A nanobody against a PilZ domain-containing protein

We start with a nanobody that lays its CDR3 loop across the strands of a PilZ domain-containing protein from Hyphomicrobiales, with CDR1 and CDR2 alongside. Structures and binding outcomes alike are computed here, and none has been measured.

Here is the target: MARVKPPQERRREERQRTRLRSGKIVNLDGRFVVECQFIDIAPHGAKIRVREALYMPERFWLFDDHYARALLARLAWRKGREFGVEFIIDPTVIPLDEERLAHLAGKYYSL

And here is the starting nanobody: QVQLAETGGGLVQPGGARTLSCAASESILSLVLMGWYRQAPGKPRELVAEINIGGKITYGDSLKGRFTISRDNAANTVNLQMNNLAPEDTALYYCNALLQYGIIITEYWGQGTQVTVSS

Computed backbone of the complex, before any changes:
């Protein structure tokens, strides 16, 4: 009988990539605002952190670089540089053009 | 351009009910979000209810389950049923919609319809 191989190395690399989960805040008019990091993400919202204290729009695009997707979100709360956001639309309902998402996911403005 | 027209406002007695309707100049099936906001004098505008293109509904925190939003695709309207109205519900009620073109979202507002709950 064939033995099951331990998947330790692949899981380790995936966990490292997940730990560095980056995102981008973009105004509804398409202008970039700031990069962020996901602290926690759930089906209905996320907790994010930004490097700078700045004015956050009430409704915005939140780009999820890990899955190359855009999440239409609203600001739910703020605590210093951490923000709670709620997703206005299920991410699977209206995906942005895959080519445009991949293009934006590769760009960095402050990091 | 999307034009939004609210109807159904007016004077109502406490405990009464009223339905607001918002007609859109373009198909509501092309709008990623439609909903209702209200603004009382001297207060910031606040979310009342909204419905997204997928049918998910969100209500404002202060409504205590008294308001129901619905979409009428045949009439091309989004409606707000308001029940058990109280003086604190007195406000100008605005229809709001979001139209998406790619990454660009344009926001539209109606002129508003006044709801006044007499004491």
């Amino acid at each position: 009988m064939a033995r099951v191989k331990p998947p330790q190395e692949r899981r380790r690399e995936e966990r490292q990539r997940t730990r560095l989960r980056s995102g981008k805040i973009v105004n509804l008019d398409g202008r970039f605002v700031v990069e962020c990091q996901f602290i926690d993400i759930a089906p209905h919202g996320a907790k994010i952190r930004v490097r700078e204290a700045l004015y956050m729009p009430e409704r915005f695009w939140l780009f999820d670089d890990h899955y190359a997707r855009a999440l239409l979100a609203r600001l739910a709360w703020r605590k210093g540089r951490e923000f709670g956001v709620e997703f206005i639309i299920d991410p699977t309902v209206i995906p942005l053009d895959e080519e445009r998402l991949a293009h934006l996911a590769g760009k960095y403005y402050s990091l | 351009q999307v034009q939004l027209a609210e109807t159904g406002g007016g004077l109502v007695q406490p405990g009464g009910a009223r339905t607001l309707s918002c007609a859109a100049s373009e198909s509501i099936l092309s709008l990623v979000l439609m909903g209702w906001y209200r603004q009382a004098p001297g207060k910031p505008r606040e979310l009342v209810a909204e419905i997204n293109i997928g049918g998910k509904i969100t209500y404002g925190d202060s409504l205590k389950g008294r308001f129901t939003i619905s979409r009428d695709n045949a009439a091309n309207t989004v409606n707000l049923q308001m029940n058990n109205l109280a003086p604190e519900d007195t406000a100008l009620y605005y229809c709001n919609a979001l139209l998406q073109y790619g990454i660009i979202i344009t926001e539209y507002w109606g002129q508003g319809t006044q709801v006044t709950v007499s004491s």

Numbering runs sequentially along each chain, without an antibody scheme. The binder's CDR3 covers target Leu28, Trp61 and Leu72, while binder Glu107 and Glu50 form salt bridges with target Arg59 and Arg74, respectively. Every mutation is in the binder, and we compare each candidate with the parent sequence, the best design so far.

1. We begin in CDR3 with I104S and I105L. Ile104 rests on target Asp29, while Ile105 pairs backbones with target Leu28 and packs against Leu28, Trp61 and Leu72. If the binder takes on both, its engagement will likely be severely impaired. No reliable pose emerges. This stretch may depend on isoleucine's preference for an extended backbone, though we cannot separate the mutations.

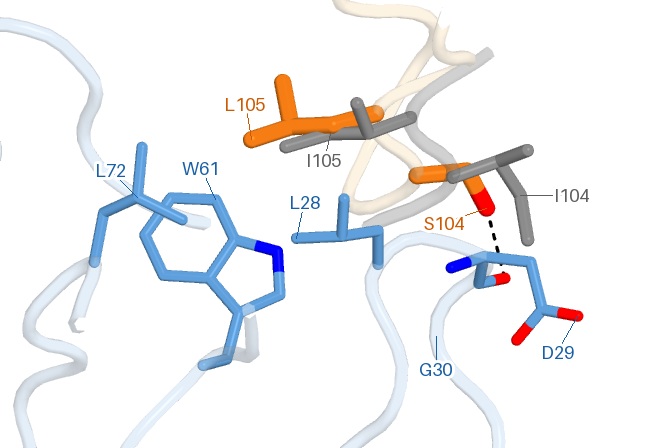
I105L and I104S near target Leu28, Asp29 and Trp61, with old side chains gray, new ones orange and target residues blue. The close-ups each come from a single predicted structure, whose polar contacts are dashed; the text counts only contacts that most of the models share.

2. Next come V32I, G54A and L98R. Val32 in CDR1 contacts target Ile89 and Ile94, Gly54 in CDR2 grazes target Val93, and Leu98 in CDR3 lies against target Arg59. Together they likely make a far looser binder, with no settled placement. A positive charge beside Arg59 is a plausible culprit.

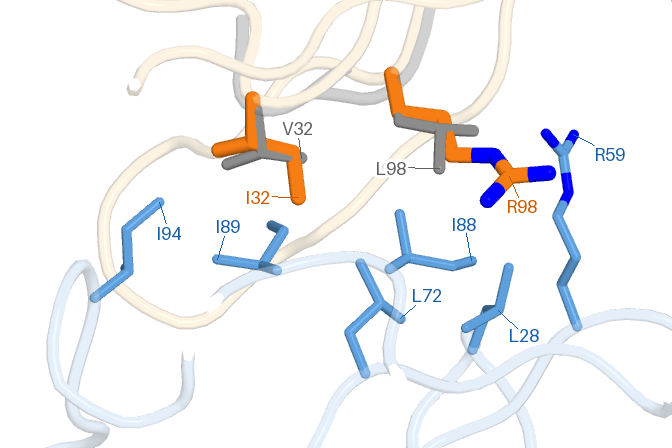
V32I and L98R overlaid on the parent's pose, near target Arg59, Ile89 and Ile94.

3. L98I alone reshapes that same neighbor of target Arg59. The predicted binding call is a large loss, and the complex cannot be placed reliably. Both residues are equally large and nonpolar, so branching nearer the backbone probably fits poorly here.

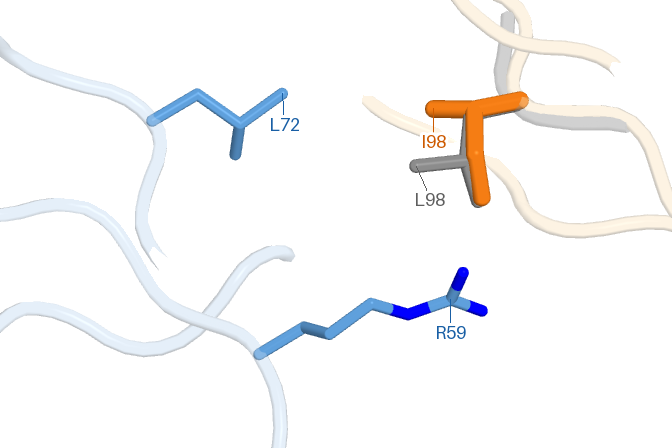
L98I overlaid on the parent's pose, beside target Arg59 and Leu72.

4. Now take N52T and I103L. Asn52 in CDR2 hydrogen-bonds to the backbone of target Ile88. Ile103 in CDR3 touches target Trp61 and Leu96, and its backbone bonds to Trp61. The pair leaves predicted binding about the same. Thr52 trades the bond for packing on Ile88, while Leu103 keeps its hold on Trp61 and reaches target Phe63 and Leu104. These exchanges apparently balance, and we keep the parent.

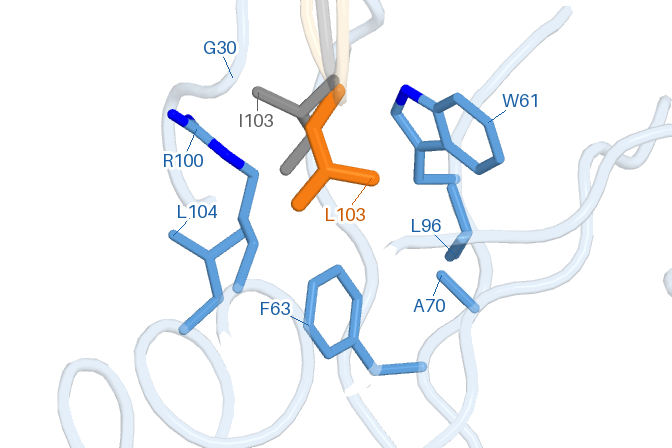
I103L among target Trp61, Phe63, Leu96 and Leu104.

5. G54E adds a side chain where glycine only brushes target Val93. Compared with the parent, this candidate shows a gain in predicted affinity. Glu54 packs on Val93, which may outweigh the like charge of nearby target Asp90. We carry G54E forward.

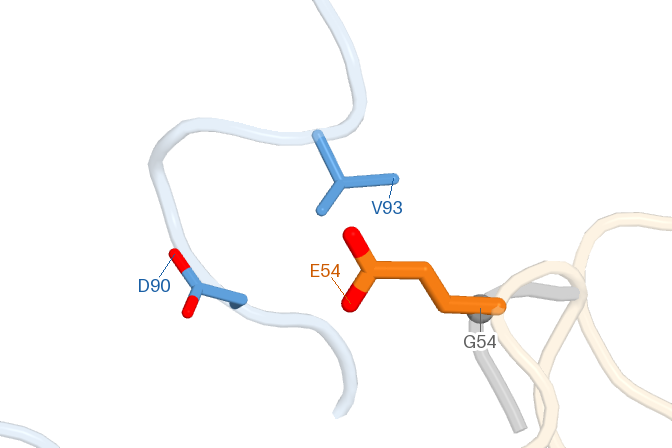
G54E beside target Asp90 and Val93.

6. E54Y replaces that glutamate on target Val93, while I104D and I105E replace the isoleucines at target Asp29 and Leu28. Modeling suggests that the binder loses much of its affinity, and it finds no dependable pose. Acids beside Asp29 and on a nonpolar patch are probably costly, which leaves us unable to judge Tyr54.

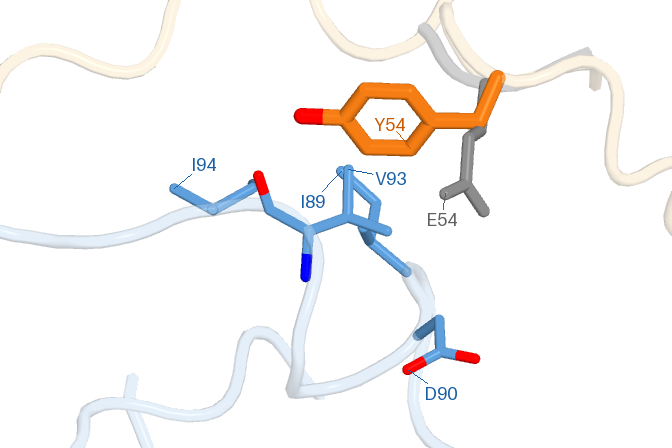
E54Y overlaid on the parent's pose, near target Asp90, Val93 and Ile94.

7. Consider N96D, G102Q and I103V, all in CDR3. Asn96 hydrogen-bonds to target Arg59, Gly102 skims target Trp61, Leu96 and Arg100, and Ile103 touches target Gly30 and bonds to Trp61 through its backbone. With these, engagement will likely be greatly weakened. The placement is uncertain, so we have no contacts to explain why.

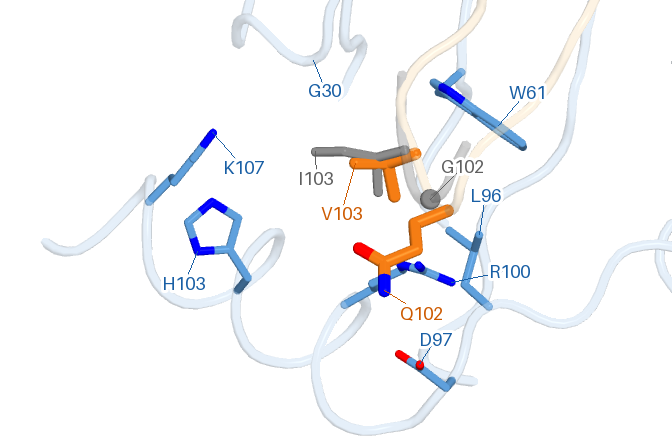
I103V and G102Q overlaid on the parent's pose, near target Gly30, Trp61 and Arg100.

8. N52T returns by itself. Asn52 currently bonds to the backbone of target Ile88 and leans on Ile89. The candidate is likely neither tighter nor looser. Thr52 keeps only the Ile89 contact, suggesting that the hydrogen bond is dispensable. The parent stays.

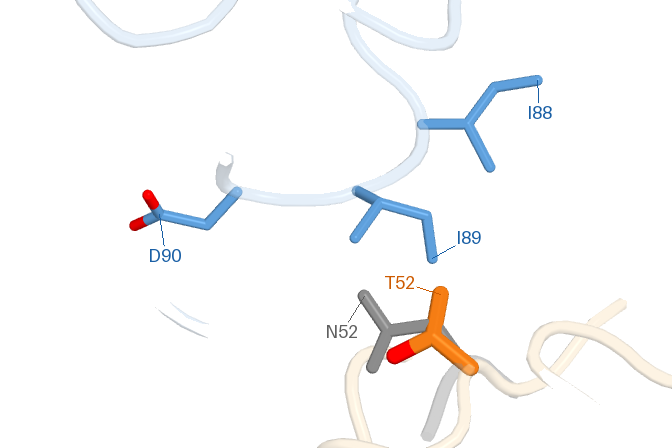
N52T beside target Ile88, Ile89 and Asp90.

9. N96W and I104L alter the residues that bond to target Arg59 and rest on target Asp29, respectively. The computed call is a heavy loss, without a trustworthy pose. A bulky indole may crowd Arg59, although Leu104 could also contribute.

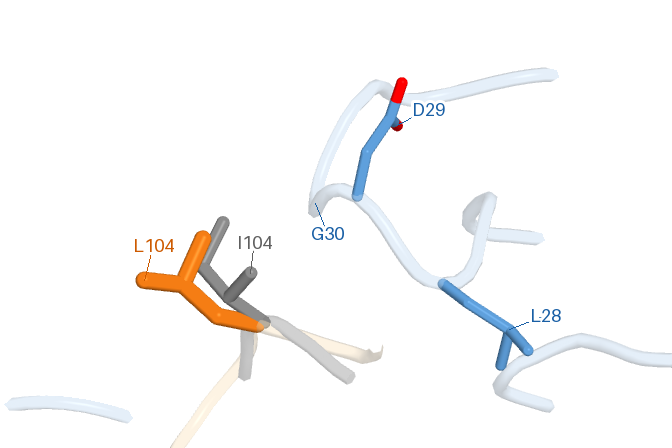
I104L overlaid on the parent's pose, near target Leu28, Asp29 and Gly30.

10. Q100M changes the CDR3 glutamine lying on target Trp61. It makes predicted binding weaker. Met100 touches Trp61 and adds target Ile94, but binder Ile104 loses contact with target Asp29. Perhaps the loop shifts to accommodate methionine.

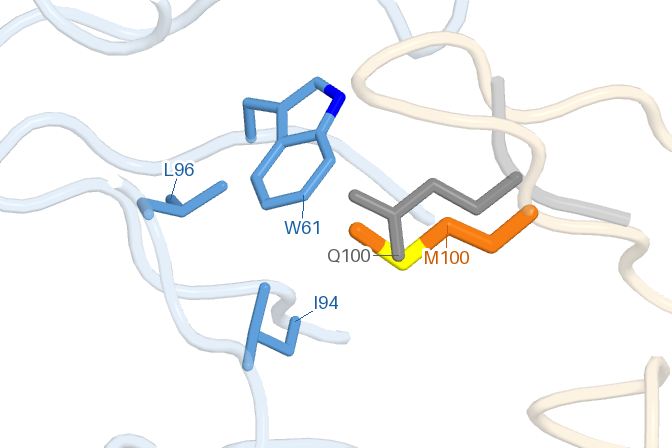
Q100M near target Trp61, Ile94 and Leu96.

11. Here we have L31F, V32I and Q100L. Leu31 in CDR1 has no lasting target contact, Val32 meets target Ile89 and Ile94, and Gln100 meets target Trp61. Against the parent, predicted affinity rises. Phe31 remains off the interface, Ile32 touches Ile89, and Leu100 contacts Trp61 and target Pro95. Leucine may suit this nonpolar surface, but no mutation is isolated. All three go forward.

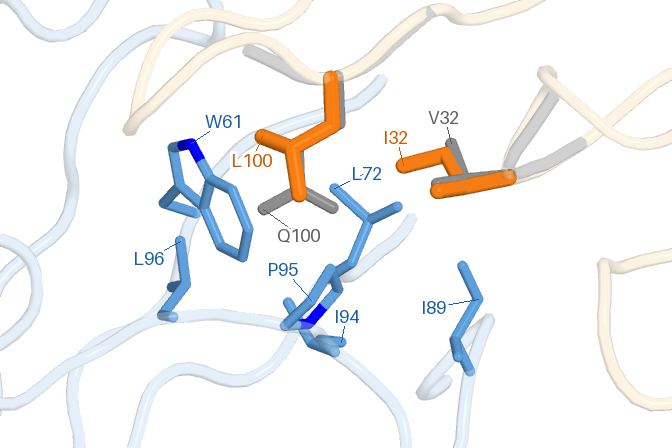
Q100L and V32I near target Trp61, Ile89, Ile94 and Pro95.

12. N52T now accompanies I103Y. Asn52 engages target Ile88 and Ile89, while Ile103 lies against target Arg100 and Leu104, its backbone bonded to Trp61. Modeling suggests a large gain in affinity. Thr52 retains the Ile89 contact. Tyr103 keeps the backbone bond, packs against target Gly30, Arg100, His103 and Leu104, and hydrogen-bonds to His103. Elsewhere, binder Tyr37 gains a bond to target Arg74, and binder Lys56 to the backbone of target Ile88. Since N52T alone was neutral in an earlier parent, the tyrosine probably drives the gain. We keep both.

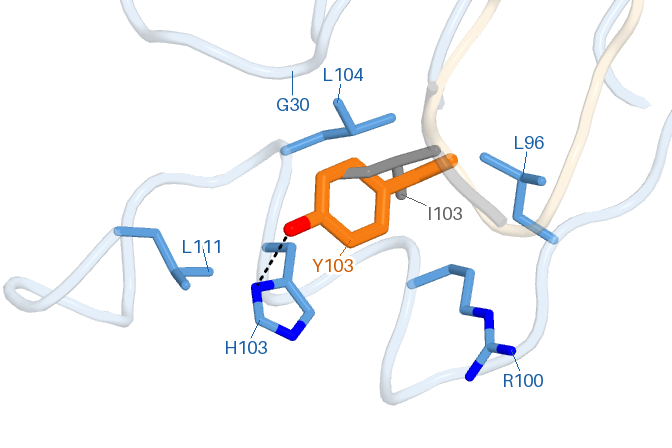
I103Y among target Gly30, Arg100, His103 and Leu104.

13. Next are I105V and E107V in CDR3. Ile105 covers target Leu28, Trp61 and Leu72, and Glu107 touches Leu28 and pairs with target Arg59. If the binder takes these on, engagement will likely suffer badly. No convincing pose remains, plausibly because nonpolar coverage shrinks just as a salt bridge is removed.

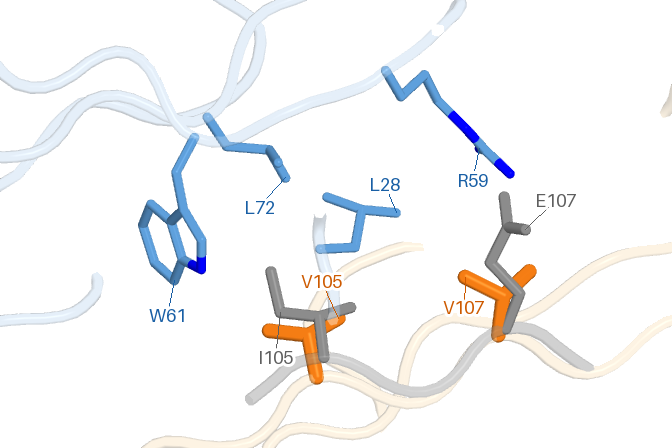
I105V and E107V overlaid on the parent's pose, near target Leu28, Arg59, Trp61 and Leu72.

14. Y103Q replaces the ring that spans target Gly30, Arg100, His103 and Leu104. This likely makes a much looser binder. Gln103 lies instead against target Leu96, Asp97 and Arg100, without the bonds to Trp61 and His103, and binder Leu100 leaves Trp61. A flexible polar chain apparently cannot anchor the loop as the ring does.

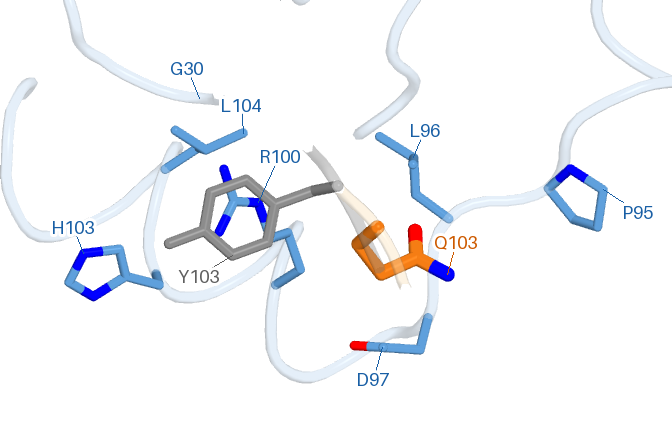
Y103Q near target Leu96, Asp97, Arg100 and His103.

15. I53L and G102S change marginal contacts, Ile53 in CDR2 with target Val93, and Gly102 with target Leu96 and Arg100. The predicted call is essentially no change. Leu53 makes no persistent contact, while Ser102 touches and hydrogen-bonds to Arg100. A bond at this edge may be worth little, and the parent stands.

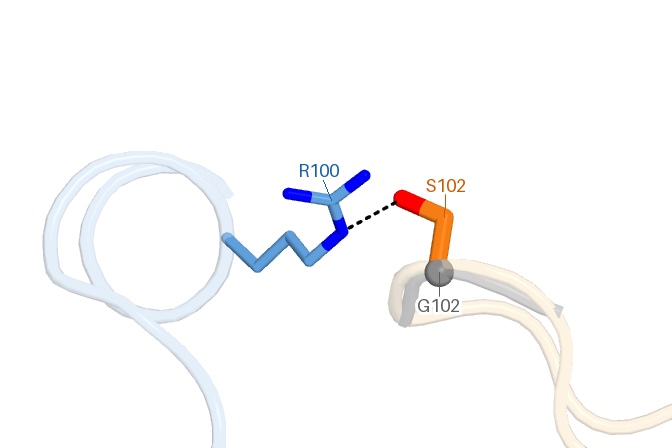
G102S beside target Arg100.

16. L100W enlarges the residue sitting on target Trp61 and Ile94. It makes predicted binding much weaker. Trp100 keeps Ile94 but leaves Trp61 for target Leu96 and Arg100. Binder Tyr103 loses target Gly30, and binder Tyr37 and Lys56 lose their bonds to target Arg74 and Ile88. The indole seems too large to preserve the fit.

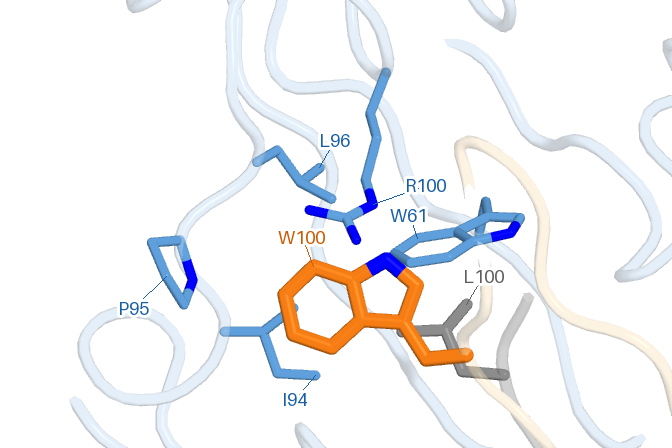
L100W near target Trp61, Ile94, Leu96 and Arg100.

17. G55D changes a CDR2 residue with no regular target contact, and Y103L replaces the ring bonded to target His103. Compared with the parent, predicted affinity falls sharply. Asp55 stays clear of the target. Leu103 retains the Trp61 bond and touches target Arg100, Leu101 and Leu104, but misses Gly30 and His103. Losing tyrosine's reach and hydroxyl probably matters, though Asp55 could disturb its own loop.

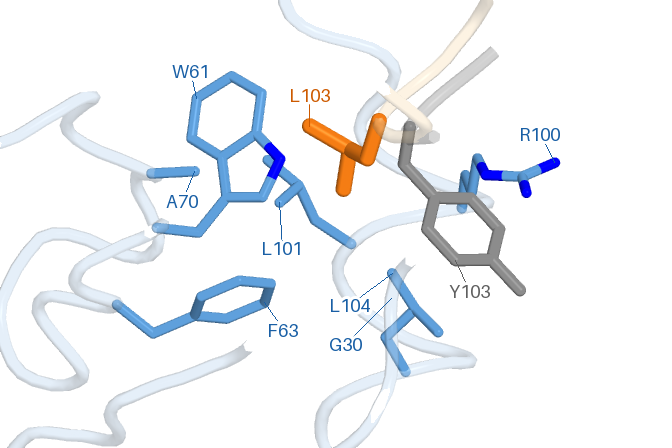
Y103L near target Trp61, Arg100, Leu101 and Leu104.

18. Take E50D, G102K and I104L. Glu50 in CDR2 pairs with target Arg74, Gly102 grazes target Leu96 and Arg100, and Ile104 rests on target Asp29. Modeling suggests a substantial loss of affinity. Asp50 and Leu104 keep their partners, and the Lys102 backbone bonds to Arg100. Yet binder Tyr37, Lys56 and Tyr103 lose their bonds to target Arg74, Ile88 and His103. The binder may have shifted, for reasons we cannot assign to one mutation.

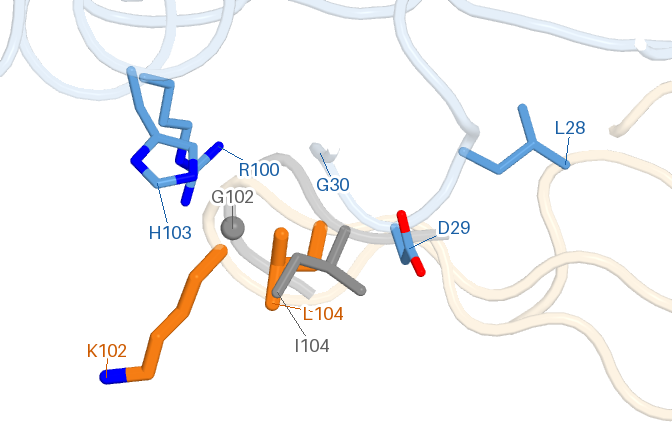
I104L and G102K near target Asp29, Arg100 and His103.

19. K56Y replaces the CDR2 lysine bonded to the backbone of target Phe87 and Ile88, and I104Y replaces the isoleucine on target Asp29. With both, engagement will likely be severely impaired. The model offers no secure placement. Lost lysine bonds or crowding at Asp29 could each be responsible.

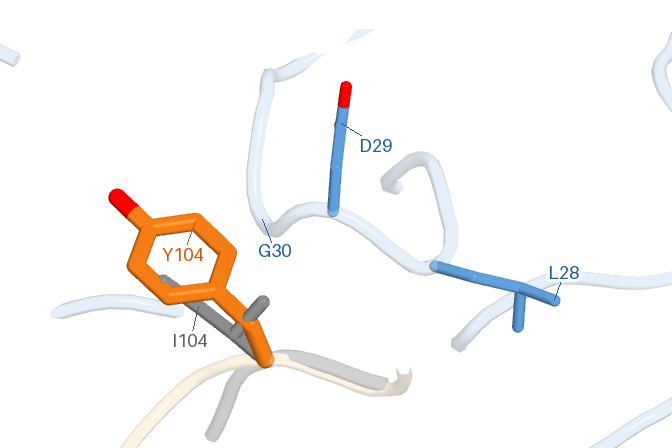
I104Y overlaid on the parent's pose, near target Leu28, Asp29 and Gly30.

The best design overall is candidate 12, carrying L31F, V32I, N52T, G54E, Q100L and I103Y. It is predicted to bind far better than the start, with a confidently modeled interface.

Its sequence is: QVQLAETGGGLVQPGGARTLSCAASESILSFILMGWYRQAPGKPRELVAEITIEGKITYGDSLKGRFTISRDNAANTVNLQMNNLAPEDTALYYCNALLLYGYIITEYWGQGTQVTVSS

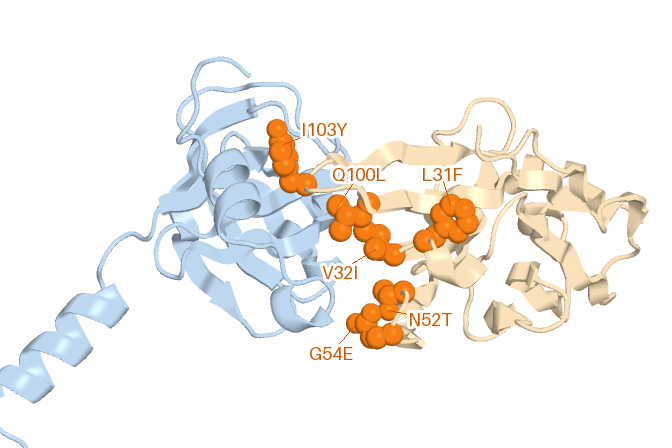
The final complex, with the target pale blue, the binder pale orange and side chains that differ from the start as orange spheres.

So what does this target want? The predictions favor a closely fitted CDR3. At binder position 103, they favor tyrosine, which packs between target Gly30 and the helix bearing Arg100, His103 and Leu104 while bonding to His103. They favor leucine at 100 on target Trp61 and Ile94, leucine at 98 on target Arg59, and isoleucine at 105, pairing backbones with target Leu28. Binder Ile104 also looks worth keeping, although it was never changed alone.

Around that core, the favored design meets target Arg59 and Arg74 with binder Glu107 and Glu50, supported by Asn96 and framework Tyr37. Binder Lys56 bonds to the target's backbone, and Glu54 packs on target Val93. Binder position 52 accepts asparagine or threonine, and positions 53 and 102 tolerate modest changes.

The predictions disfavor isoleucine at binder position 98, methionine or tryptophan at 100, and giving up the ring at 103. Less certainly, they warn against like charges beside target Arg59 or Asp29. Above all, they favor preserving the fit of the whole loop, because a new contact often comes at the expense of existing ones.